# Designing a minibinder for a bacterial TIR domain protein

The target is a toll/interleukin-1 receptor (TIR) domain-containing protein from Hyphomicrobiales.

Target sequence: MTKVNAPTQIFLSHAAVDKPLVEAFEMLLARSMGLTAASIFCSSLEGQGVRKGVNFVDAIRAKVVGAKAVVALITPAYLDSAFCMAELGAAWALKTQRLPIVVPPNTFKIMEATLLGITGVKIDNQDALSQAFEELAESIEGTAATAGVRARAMREFQRAWDTLKDNVPSSTRIEASVHSETIRERDAALEARDDAEEELSKAEAKIAALRKVKNAAEVAMIDEDFDESSWEERLDNALDEIRELFSELGGKEIVRLLILDHFGKFVRPDMHEHGDEAGRAIELDVYDDEGVKWNYGHADVIALVKLVDEVVEIFDENLEAGAAFKARKQKSDPRNIRFWEEHL

Starting binder, the first parent sequence: DSDSDSDSDSDEFFIRGFLLGFIVQLKHNVPPEERESPEMENLIRILREYFPELIRAESEEELEDLIDEYFPPDNPYFRLLREIMIEFWNVIHG

This is the structural model for those sequences.
């Protein structure tokens, strides 16, 4: 590091693959700003990498030390480069003066969405470029070149741009939304196939059972066993019977705790928040406070357990019940306490 | 205040900058009409919370484990996010 090289005025940020465009643009920038090539640092770590033992943050800081501005050539390759995007982000963090140059087919919209409304200049807009260079020269306490010098530099750049514009490298990254949409379509199709196979299996089982019977009474019994619509009525009746047990067991909270315990998760009644119910459960001999346990010998506890097990059985035997509840956005797993909290 | 540097303050400025660059690259790689989708905004919300931990991962293996922990794999942009995050991490950590 020498003092002669410390006063870089402008750091020109670019993707390594855009070198021909970068060289033409650097010449335009230097001539328009009245600067020498020594005042413009035009180097990218993207193609060279960071040396072992050199922190990426320190490498960026070293590049921008003394720079008055960062000019970024926002090409498709620039936006697709993690090096360039990390570099741009770090430059924004250092609060260095910034001028984004938008290179077609890129548009201002991507810059607006993310960089807080910093509107760049399109590289093919000669008037906007000339104005931006004047404003930049003022902001770094420089003096723009004369109008004649700037006009010649712009004409020379335009000739280079006319040759280069059709060869700006494109992005090679596979578009994520196309890939993800294909996966979602495959997964949905696989799920539909699995659902159809399940329905076919049920139908085949019913046909096989019917083919083994020799008389109408046996066929009628099989049809009643396969009556899918009866599960809704059974479920509603079981839930209603559980609700009728609330007063016999101490209350809704006591029933909730009993269901939790039945599924292996013991929780004591809360004497502060549910003291009335807890007290009734103790008086009814539903909860043994001294033994710290529920009384599964109590007739109404036995009845609750049978009804809870029946609800579980209904969902186990009728897989369409779970699907119907999920389609209605309702809790569908009777082994989970959230089902009971929602449906009781 | 850049004049009174501490390791925590300096890191936070650069991490915020890296996050901004990451979000630009993520959105650039999806169709313009999807850049404000609920699915994209969900990933960005998670990024804002966990990006500092992700970028500070001590190995690519740890980074991959954290990505798998914090981001929903059924999000349509998950694979793009994962690819870009690994690239950013490798750029920053060499």
């Amino acid at each position: 590091m020498t003092k002669v090289n410390a006063p870089t005025q402008i750091f020109l940020s670019h993707a390594a693959v855009d070198k021909p465009l970068v060289e033409a643009f650097e010449m335009l920038l230097a001539r328009s700003m009245g600067l020498t090539a020594a005042s413009i640092f035009c180097s990218s770590l993207e193609g060279q990498g960071v040396r072992k033992g050199v922190n990426f943050v320190d490498a960026i800081r070293a590049k921008v030390v003394g720079a008055k501005a960062v000019v970024a050539l926002i090409t498709p390759a620039y936006l697709d480069s993690a090096f360039c995007m990390a570099e741009l982000g770090a430059a924004w963090a250092l609060k260095t003066q910034r001028l984004p140059i938008v290179v077609p087919p890129n548009t201002f919209k991507i810059m607006e969405a993310t960089l807080l409304g910093i509107t760049g200049v399109k590289i093919d807009n000669q008037d906007a470029l000339s104005q931006a260079f004047e404003e930049l020269a003022e902001s770094i306490e420089g003096t723009a070149a004369t109008a004649g010098v700037r006009a010649r530099a712009m004409r020379e750049f335009q000739r280079a741009w006319d040759t280069l514009k059709d060869n700006v490298p494109s992005s090679t990254r596979i578009e994520a939304s196309v890939h993800s949409e294909t996966i979602r379509e495959r997964d949905a199709a696989l799920e539909a196939r699995d659902d159809a196979e399940e329905e076919l299996s049920k139908a085949e089982a019913k046909i096989a059972a019917l083919r083994k019977v020799k008389n109408a009474a046996e066929v009628a019994m099989i049809d009643e066993d396969f009556d899918e619509s009866s599960w809704e009525e059974r479920l509603d009746n079981a839930l209603d019977e559980i609700r009728e047990l609330f007063s016999e067991l101490g209350g809704k909270e006591i029933v909730r705790l009993l269901i939790l315990d039945h599924f292996g998760k013991f929780v004591r009644p809360d004497m502060h928040e549910h003291g009335d119910e807890a007290g009734r459960a103790i008086e009814l001999d539903v909860y043994d406070d001294e033994g710290v346990k529920w009384n599964y010998g109590h007739a109404d506890v036995i009845a609750l357990v049978k009804l809870v097990d029946e609800v579980v059985e209904i969902f186990d035997e009728n897989l369409e019940a779970g699907a119907a509840f999920k389609a209605r956005k309702q809790k569908s797993d009777p082994r989970n306490i959230r089902f009971w909290e929602e449906h009781l | 205040d850049s004049d009174s540097d501490s390791d925590s303050d300096s890191d936070e400025f650069f991490i915020r900058g890296f996050l901004l660059g990451f979000i630009v690259q993520l959105k650039h790689n999806v169709p313009p009409e999807e850049r404000e989708s609920p699915e994209m905004e969900n990933l960005i919300r998670i990024l804002r919370e966990y990006f500092p931990e992700l970028i500070r991962a001590e190995s690519e293996e740890e980074l991959e484990d954290l990505i798998d922990e914090y981001f929903p794999p059924d999000n349509p942009y998950f694979r793009l996010l994962r690819e870009i995050m690994i690239e950013f991490w490798n750029v920053i950590h060499g």

All structures and binding effects here are computed, not measured.

## 1. Mutant V24K/N29R

Problem: What is the predicted verdict on the binder substitutions V24K/N29R?

Solution: Strongly detrimental. In the parent sequence, V24 on helix 1 nestles against target M85, T114 and L115, while N29 rests on target R173. The mutant cannot be placed reliably. Lysine probably suits the largely nonpolar patch poorly, and arginine may repel target R173, but neither substitution is tested alone.

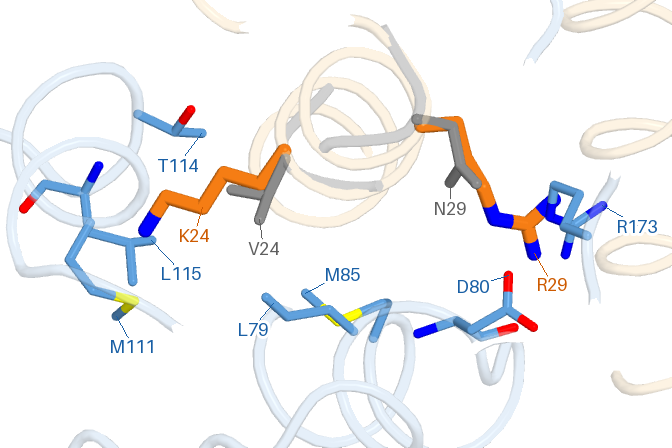
V24K/N29R overlaid on the parent pose near target M85, T114, L115 and R173, with old side chains gray, new ones orange and target residues blue. Dashes in these pictures mark polar contacts in a single prediction; the description keeps to bonds found in a majority of the models.

## 2. Mutant R35E/Y77F/I92E

Problem: Should I expect R35E/Y77F/I92E to boost binding?

Solution: No, expect a steep decline. Binder loop residue R35 lies against target I110. On helix 4, Y77 grazes target S180 and I92 meets target F56. No dependable complex emerges for the mutant. One plausible cause is the cost of stripping water from glutamate to set it against an aromatic ring.

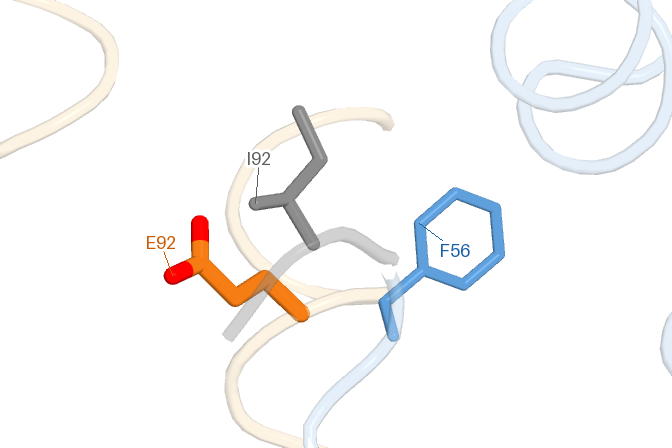
I92E overlaid on the parent pose beside target F56.

## 3. Mutant F88I/V91Y/I92Y

Problem: Say whether F88I/V91Y/I92Y raises predicted binding.

Solution: It doesn't; it lowers it sharply. Binder F88 covers target A82, M85 and A86, V91 fits against target F56, A82 and F83, and I92 also touches target F56. The mutant's placement is uncertain. Shape likely matters here: isoleucine may leave a gap, while the tyrosines may crowd the surface.

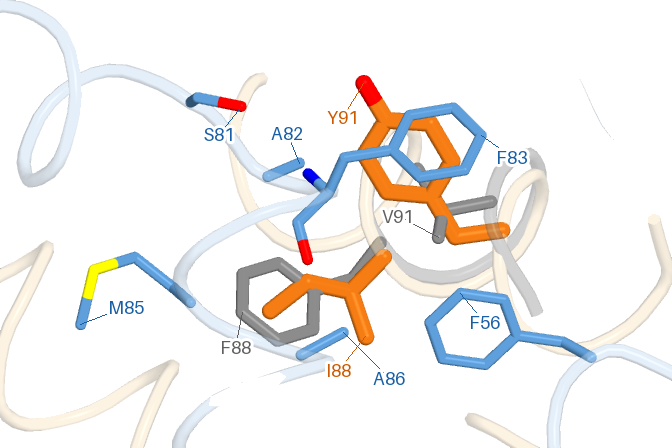
F88I/V91Y overlaid on the parent pose near target F56, A82, F83, M85 and A86.

## 4. Mutant Q25V/E83Y

Problem: Is predicted binding impaired by Q25V/E83Y?

Solution: Yes, severely. Binder Q25 hydrogen-bonds to the backbone of target L79 and D80 and leans on target M85, while E83 forms a salt bridge with target R173. The mutant finds no convincing binding position. Valine's side chain cannot hydrogen-bond, a likely liability, though the loss of charge at position 83 is not assessed separately.

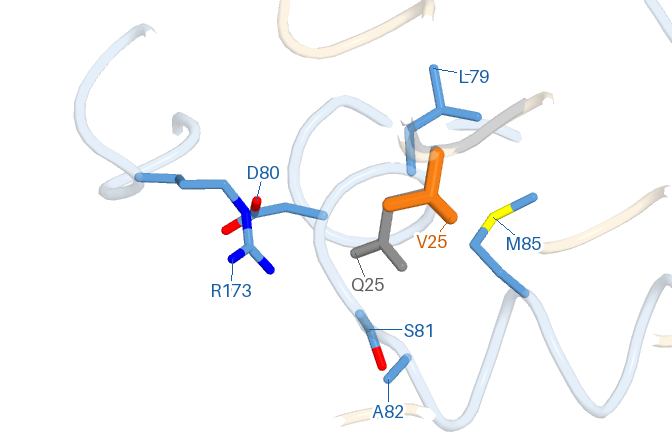
Q25V overlaid on the parent pose near target L79, D80 and M85.

## 5. Mutant F18V/V24S

Problem: The F18V/V24S mutant and the parent sequence are predicted to bind about equally. True or false?

Solution: False; the mutant is predicted to bind far worse. Binder F18 spans target F56, V57, A86 and A90, and V24 occupies the patch around target M85. There is no trustworthy mutant complex to inspect, but shrinking one side chain and making the other polar probably weakens hydrophobic packing.

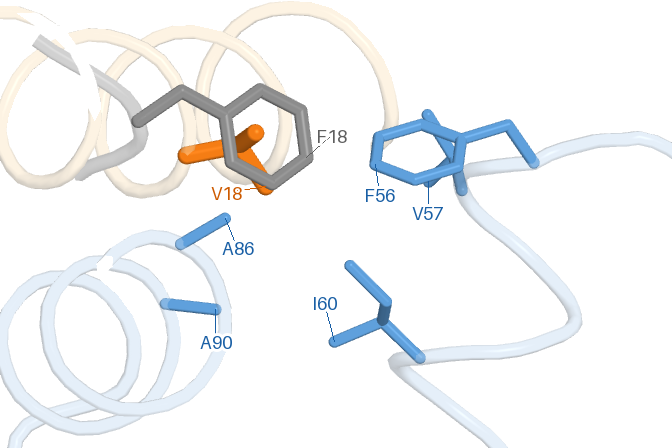
F18V beside target F56, V57, A86 and A90.

## 6. Mutant F13Q/G21W

Problem: Is the F13Q/G21W mutant predicted to bind more tightly than the parent sequence?

Solution: No; predicted binding is weaker. Binder position 13 skims target A93 with either residue. G21 only brushes target M85, whereas W21 presses against target M85, L88 and G89. Meanwhile, binder V24 loses target L115. The bulky ring may make its own contacts at the expense of the neighboring fit.

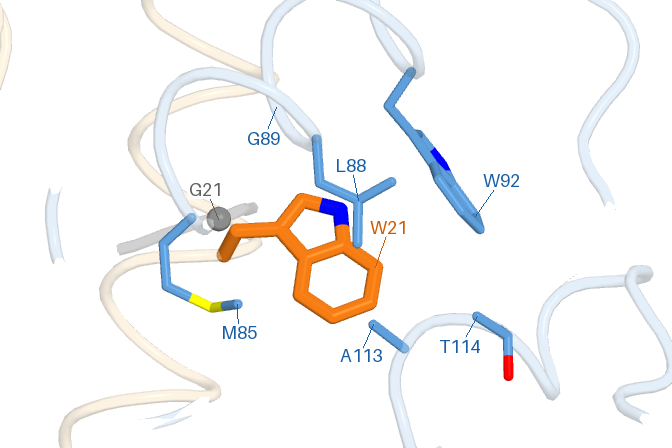
G21W beside target M85, L88 and G89.

## 7. Mutant F18L/H28R

Problem: What is the predicted verdict on F18L/H28R?

Solution: Detrimental. Binder L18 keeps target A86 but gives up target F56, V57 and A90. R28 retains histidine's contact with target L79 and trades target I110 for a salt bridge to target D80. Binder V24, R35 and E83 also lose target L115, I110 and R173, respectively. The new charge pair apparently cannot offset these losses.

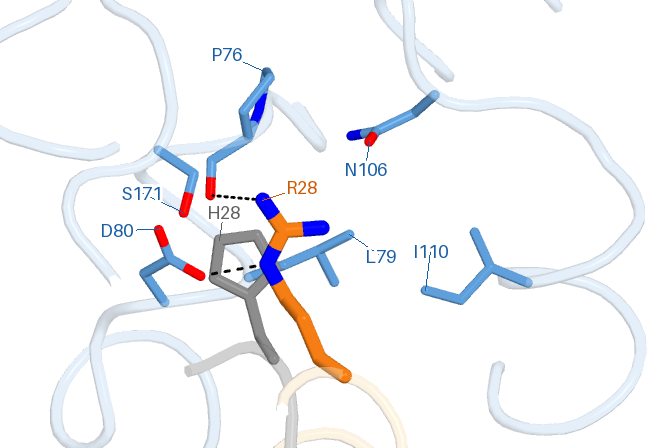
H28R beside target L79, D80 and I110.

## 8. Mutant F14L/N29K

Problem: Should I expect F14L/N29K to boost binding?

Solution: Yes, a boost is predicted, and this mutant becomes the parent sequence. On helix 1, L14 keeps phenylalanine's contacts with target A90 and L94 but releases target V57 and R61. K29 forms a salt bridge with target D80, replacing asparagine's contact with target R173.

Binder D11 now pairs with target R61, and H28 hydrogen-bonds to target D80 and S171. These polar gains seem to outweigh losing the salt bridges from binder E83 and E87 to target R173, and R35's contact with target I110. Either substitution could be responsible.

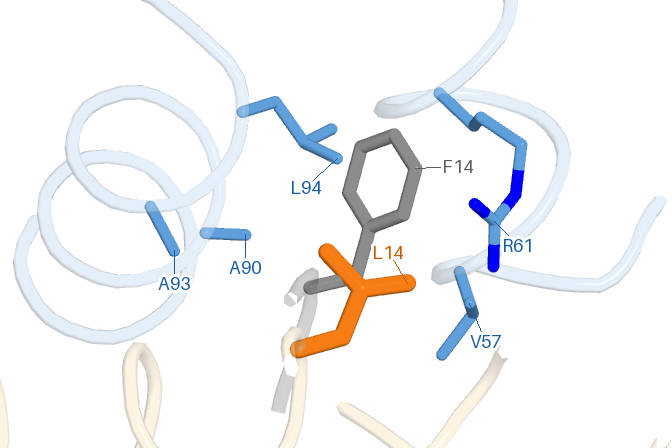
F14L among target V57, R61, A90 and L94.

## 9. Mutant L20F/E83Q

Problem: Say whether L20F/E83Q raises predicted binding.

Solution: It doesn't; predicted binding is flat, and the parent sequence stays. On helix 1, L20 contacts target W92, L115 and L116; F20 keeps the leucines and exchanges target W92 for T114, perhaps an even trade. E83Q removes a negative charge near target E175, but the glutamine finds no lasting partner.

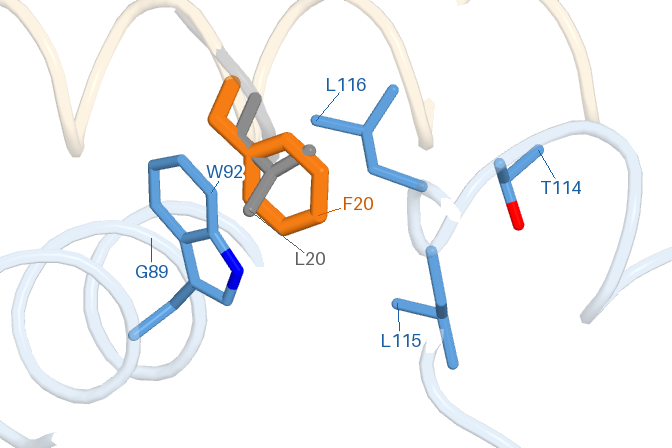
L20F beside target W92, T114, L115 and L116.

## 10. Mutant L14A/E87R

Problem: Is predicted binding impaired by L14A/E87R?

Solution: Yes, impaired. The binder shifts, and A14 touches target V57 in place of target A90 and L94. Binder position 87 grazes target A82 either way. Although binder R35 no longer lies near the like-charged target R173, alanine is probably too short to replace leucine's packing.

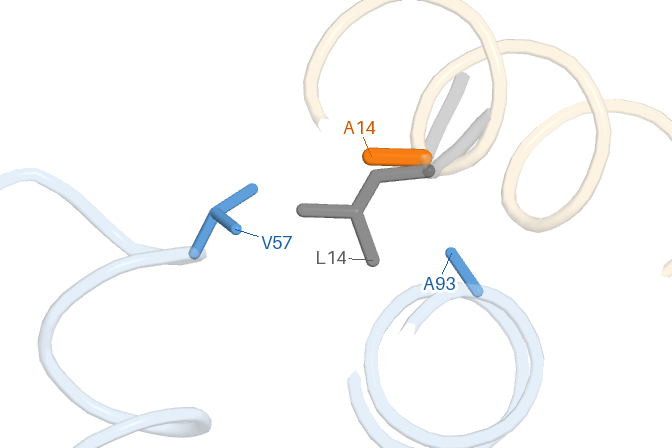
L14A near target V57 and A93, with the parent overlaid on the new pose.

## 11. Mutant G21A/K27L

Problem: The G21A/K27L mutant and the parent sequence are predicted to bind about equally. True or false?

Solution: False; the mutant is predicted to bind better and becomes the parent sequence. Binder G21 scarcely reaches target M85 and G89, whereas A21 settles against M85. Farther along helix 1, L27 meets target A113 where lysine met target T114. Alanine may fill a small gap and steady the helix without tryptophan's bulk, though leucine's nonpolar contact could also explain the gain.

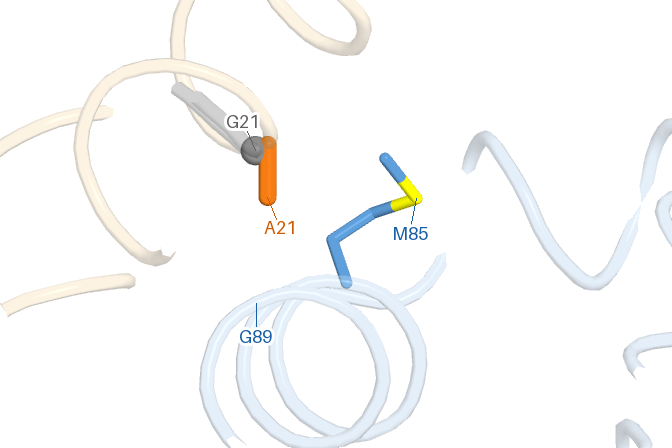
G21A beside target M85 and G89.

## 12. Mutant L14K/R16K/L27Y

Problem: Is the L14K/R16K/L27Y mutant expected to bind more tightly than the parent sequence?

Solution: No; expected binding is much weaker. Binder L14 sits against target A90, A93 and L94; K14 keeps only A93 and picks up target V57. K16 loses arginine's faint contact with target W92, and Y27 merely skims target I110 and A113. The binder shifts, and H28 loses its hydrogen bond to target D80. A charge in leucine's nonpolar site is a plausible cause, but is not isolated.

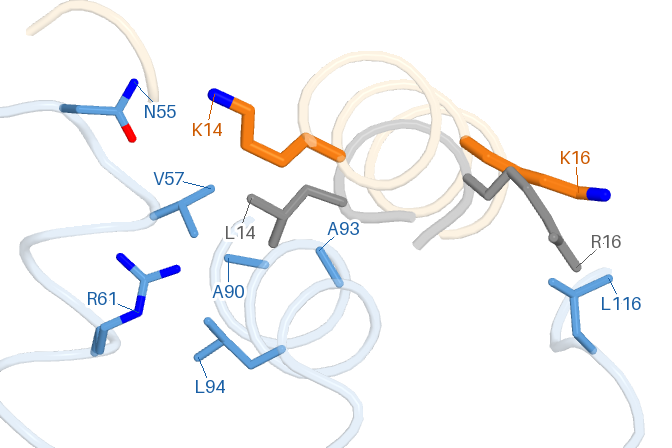
L14K/R16K with target V57, A90, A93 and L94.

## 13. Mutant H28R/V91S

Problem: What is the predicted verdict on H28R/V91S?

Solution: Strongly detrimental. In the parent sequence, H28 rests on target L79 and hydrogen-bonds to target D80, while V91 contacts target F56, A82 and F83. The mutant has no reliable bound arrangement. Small, polar serine probably suits that aromatic patch poorly. Arginine may contribute too, but both mutants carrying it also alter a hydrophobic contact.

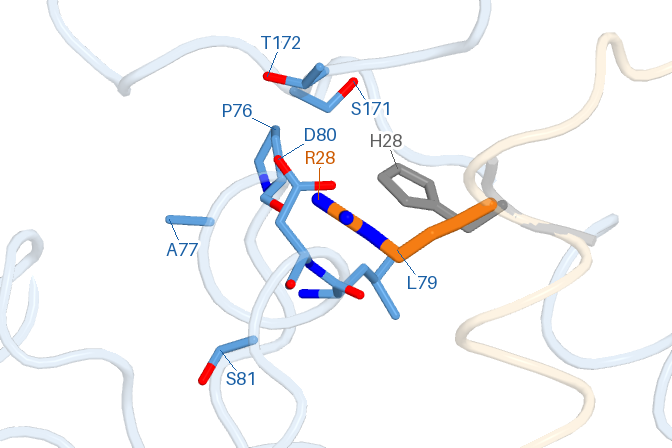
H28R overlaid on the parent pose near target L79, D80 and S171.

## 14. Mutant S10L/L20E/E41Q

Problem: Should I expect S10L/L20E/E41Q to boost binding?

Solution: Yes, expect a boost; all three substitutions are carried forward. The binder shifts, and E20 gives up leucine's contact with target W92, stays against target L115 and L116, and hydrogen-bonds to the L115 backbone. Binder loop position 10 goes from brushing target R61 to brushing target V57. Position 41, on helix 2, has no persistent target contact before or after. The backbone bond is the most visible explanation, although its share is unknown.

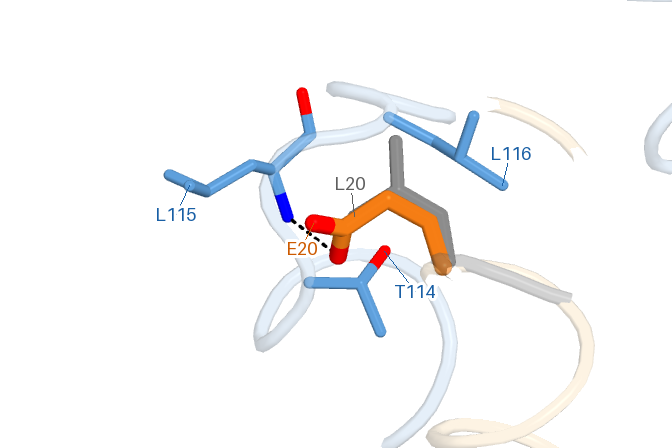
L20E beside target T114, L115 and L116, with the parent overlaid on the new pose.

## 15. Mutant F13V/H28S

Problem: Say whether F13V/H28S raises predicted binding.

Solution: It doesn't; predicted binding is essentially unchanged, so the parent sequence stays. Binder V13 sits more closely on target A93 than phenylalanine does. S28 loses histidine's hydrogen bonds to target D80 and S171 and only grazes target L79 and R173. The binder shifts, and F88 loses target A82. The contacts do not readily explain the tie: valine may compensate, or histidine's bonds may matter little.

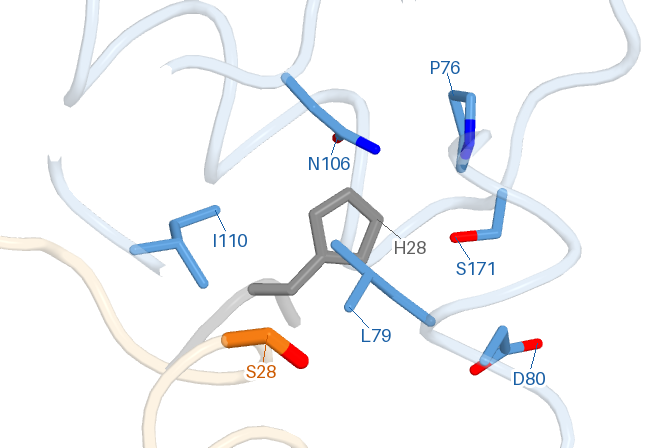
H28S near target L79, D80 and S171.

## What the target wants from a binder

The best design is mutant 14, which carries S10L/F14L/L20E/G21A/K27L/N29K/E41Q and is predicted to bind far better than the start.

Final sequence: DSDSDSDSDLDEFLIRGFLEAFIVQLLHKVPPEERESPEMQNLIRILREYFPELIRAESEEELEDLIDEYFPPDNPYFRLLREIMIEFWNVIHG

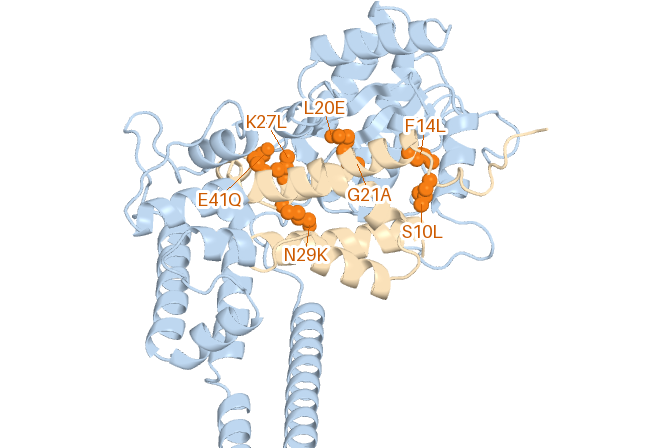
The final complex, with the target pale blue, the binder pale orange and side chains that differ from the start as orange spheres.

The predictions favor a closely fitted hydrophobic face on binder helices 1 and 4. Aromatic F18 and F88 and compact aliphatic V91 and I92 cover the surface around target F56, A82 and A86. Leucine suits binder position 14, against target A90 and L94, while small A21 and V24 meet target M85. L27 accompanies A21 in a predicted gain.

Around this face, they favor polar side chains with specific partners: binder Q25 for the backbone of target L79 and D80, K29 for the charge of target D80, and E20 for the backbone of target L115. Binder H28 and the salt bridges to target R173 appear more negotiable.

They disfavor charge at binder positions 14, 24 and 92, alanine at 14, smaller residues at 18 and 88, tryptophan at 21, valine at 25, arginine at 28, serine at 24 or 91, and tyrosine at 91 and 92. Because every mutant combines substitutions, each of these preferences remains an inference.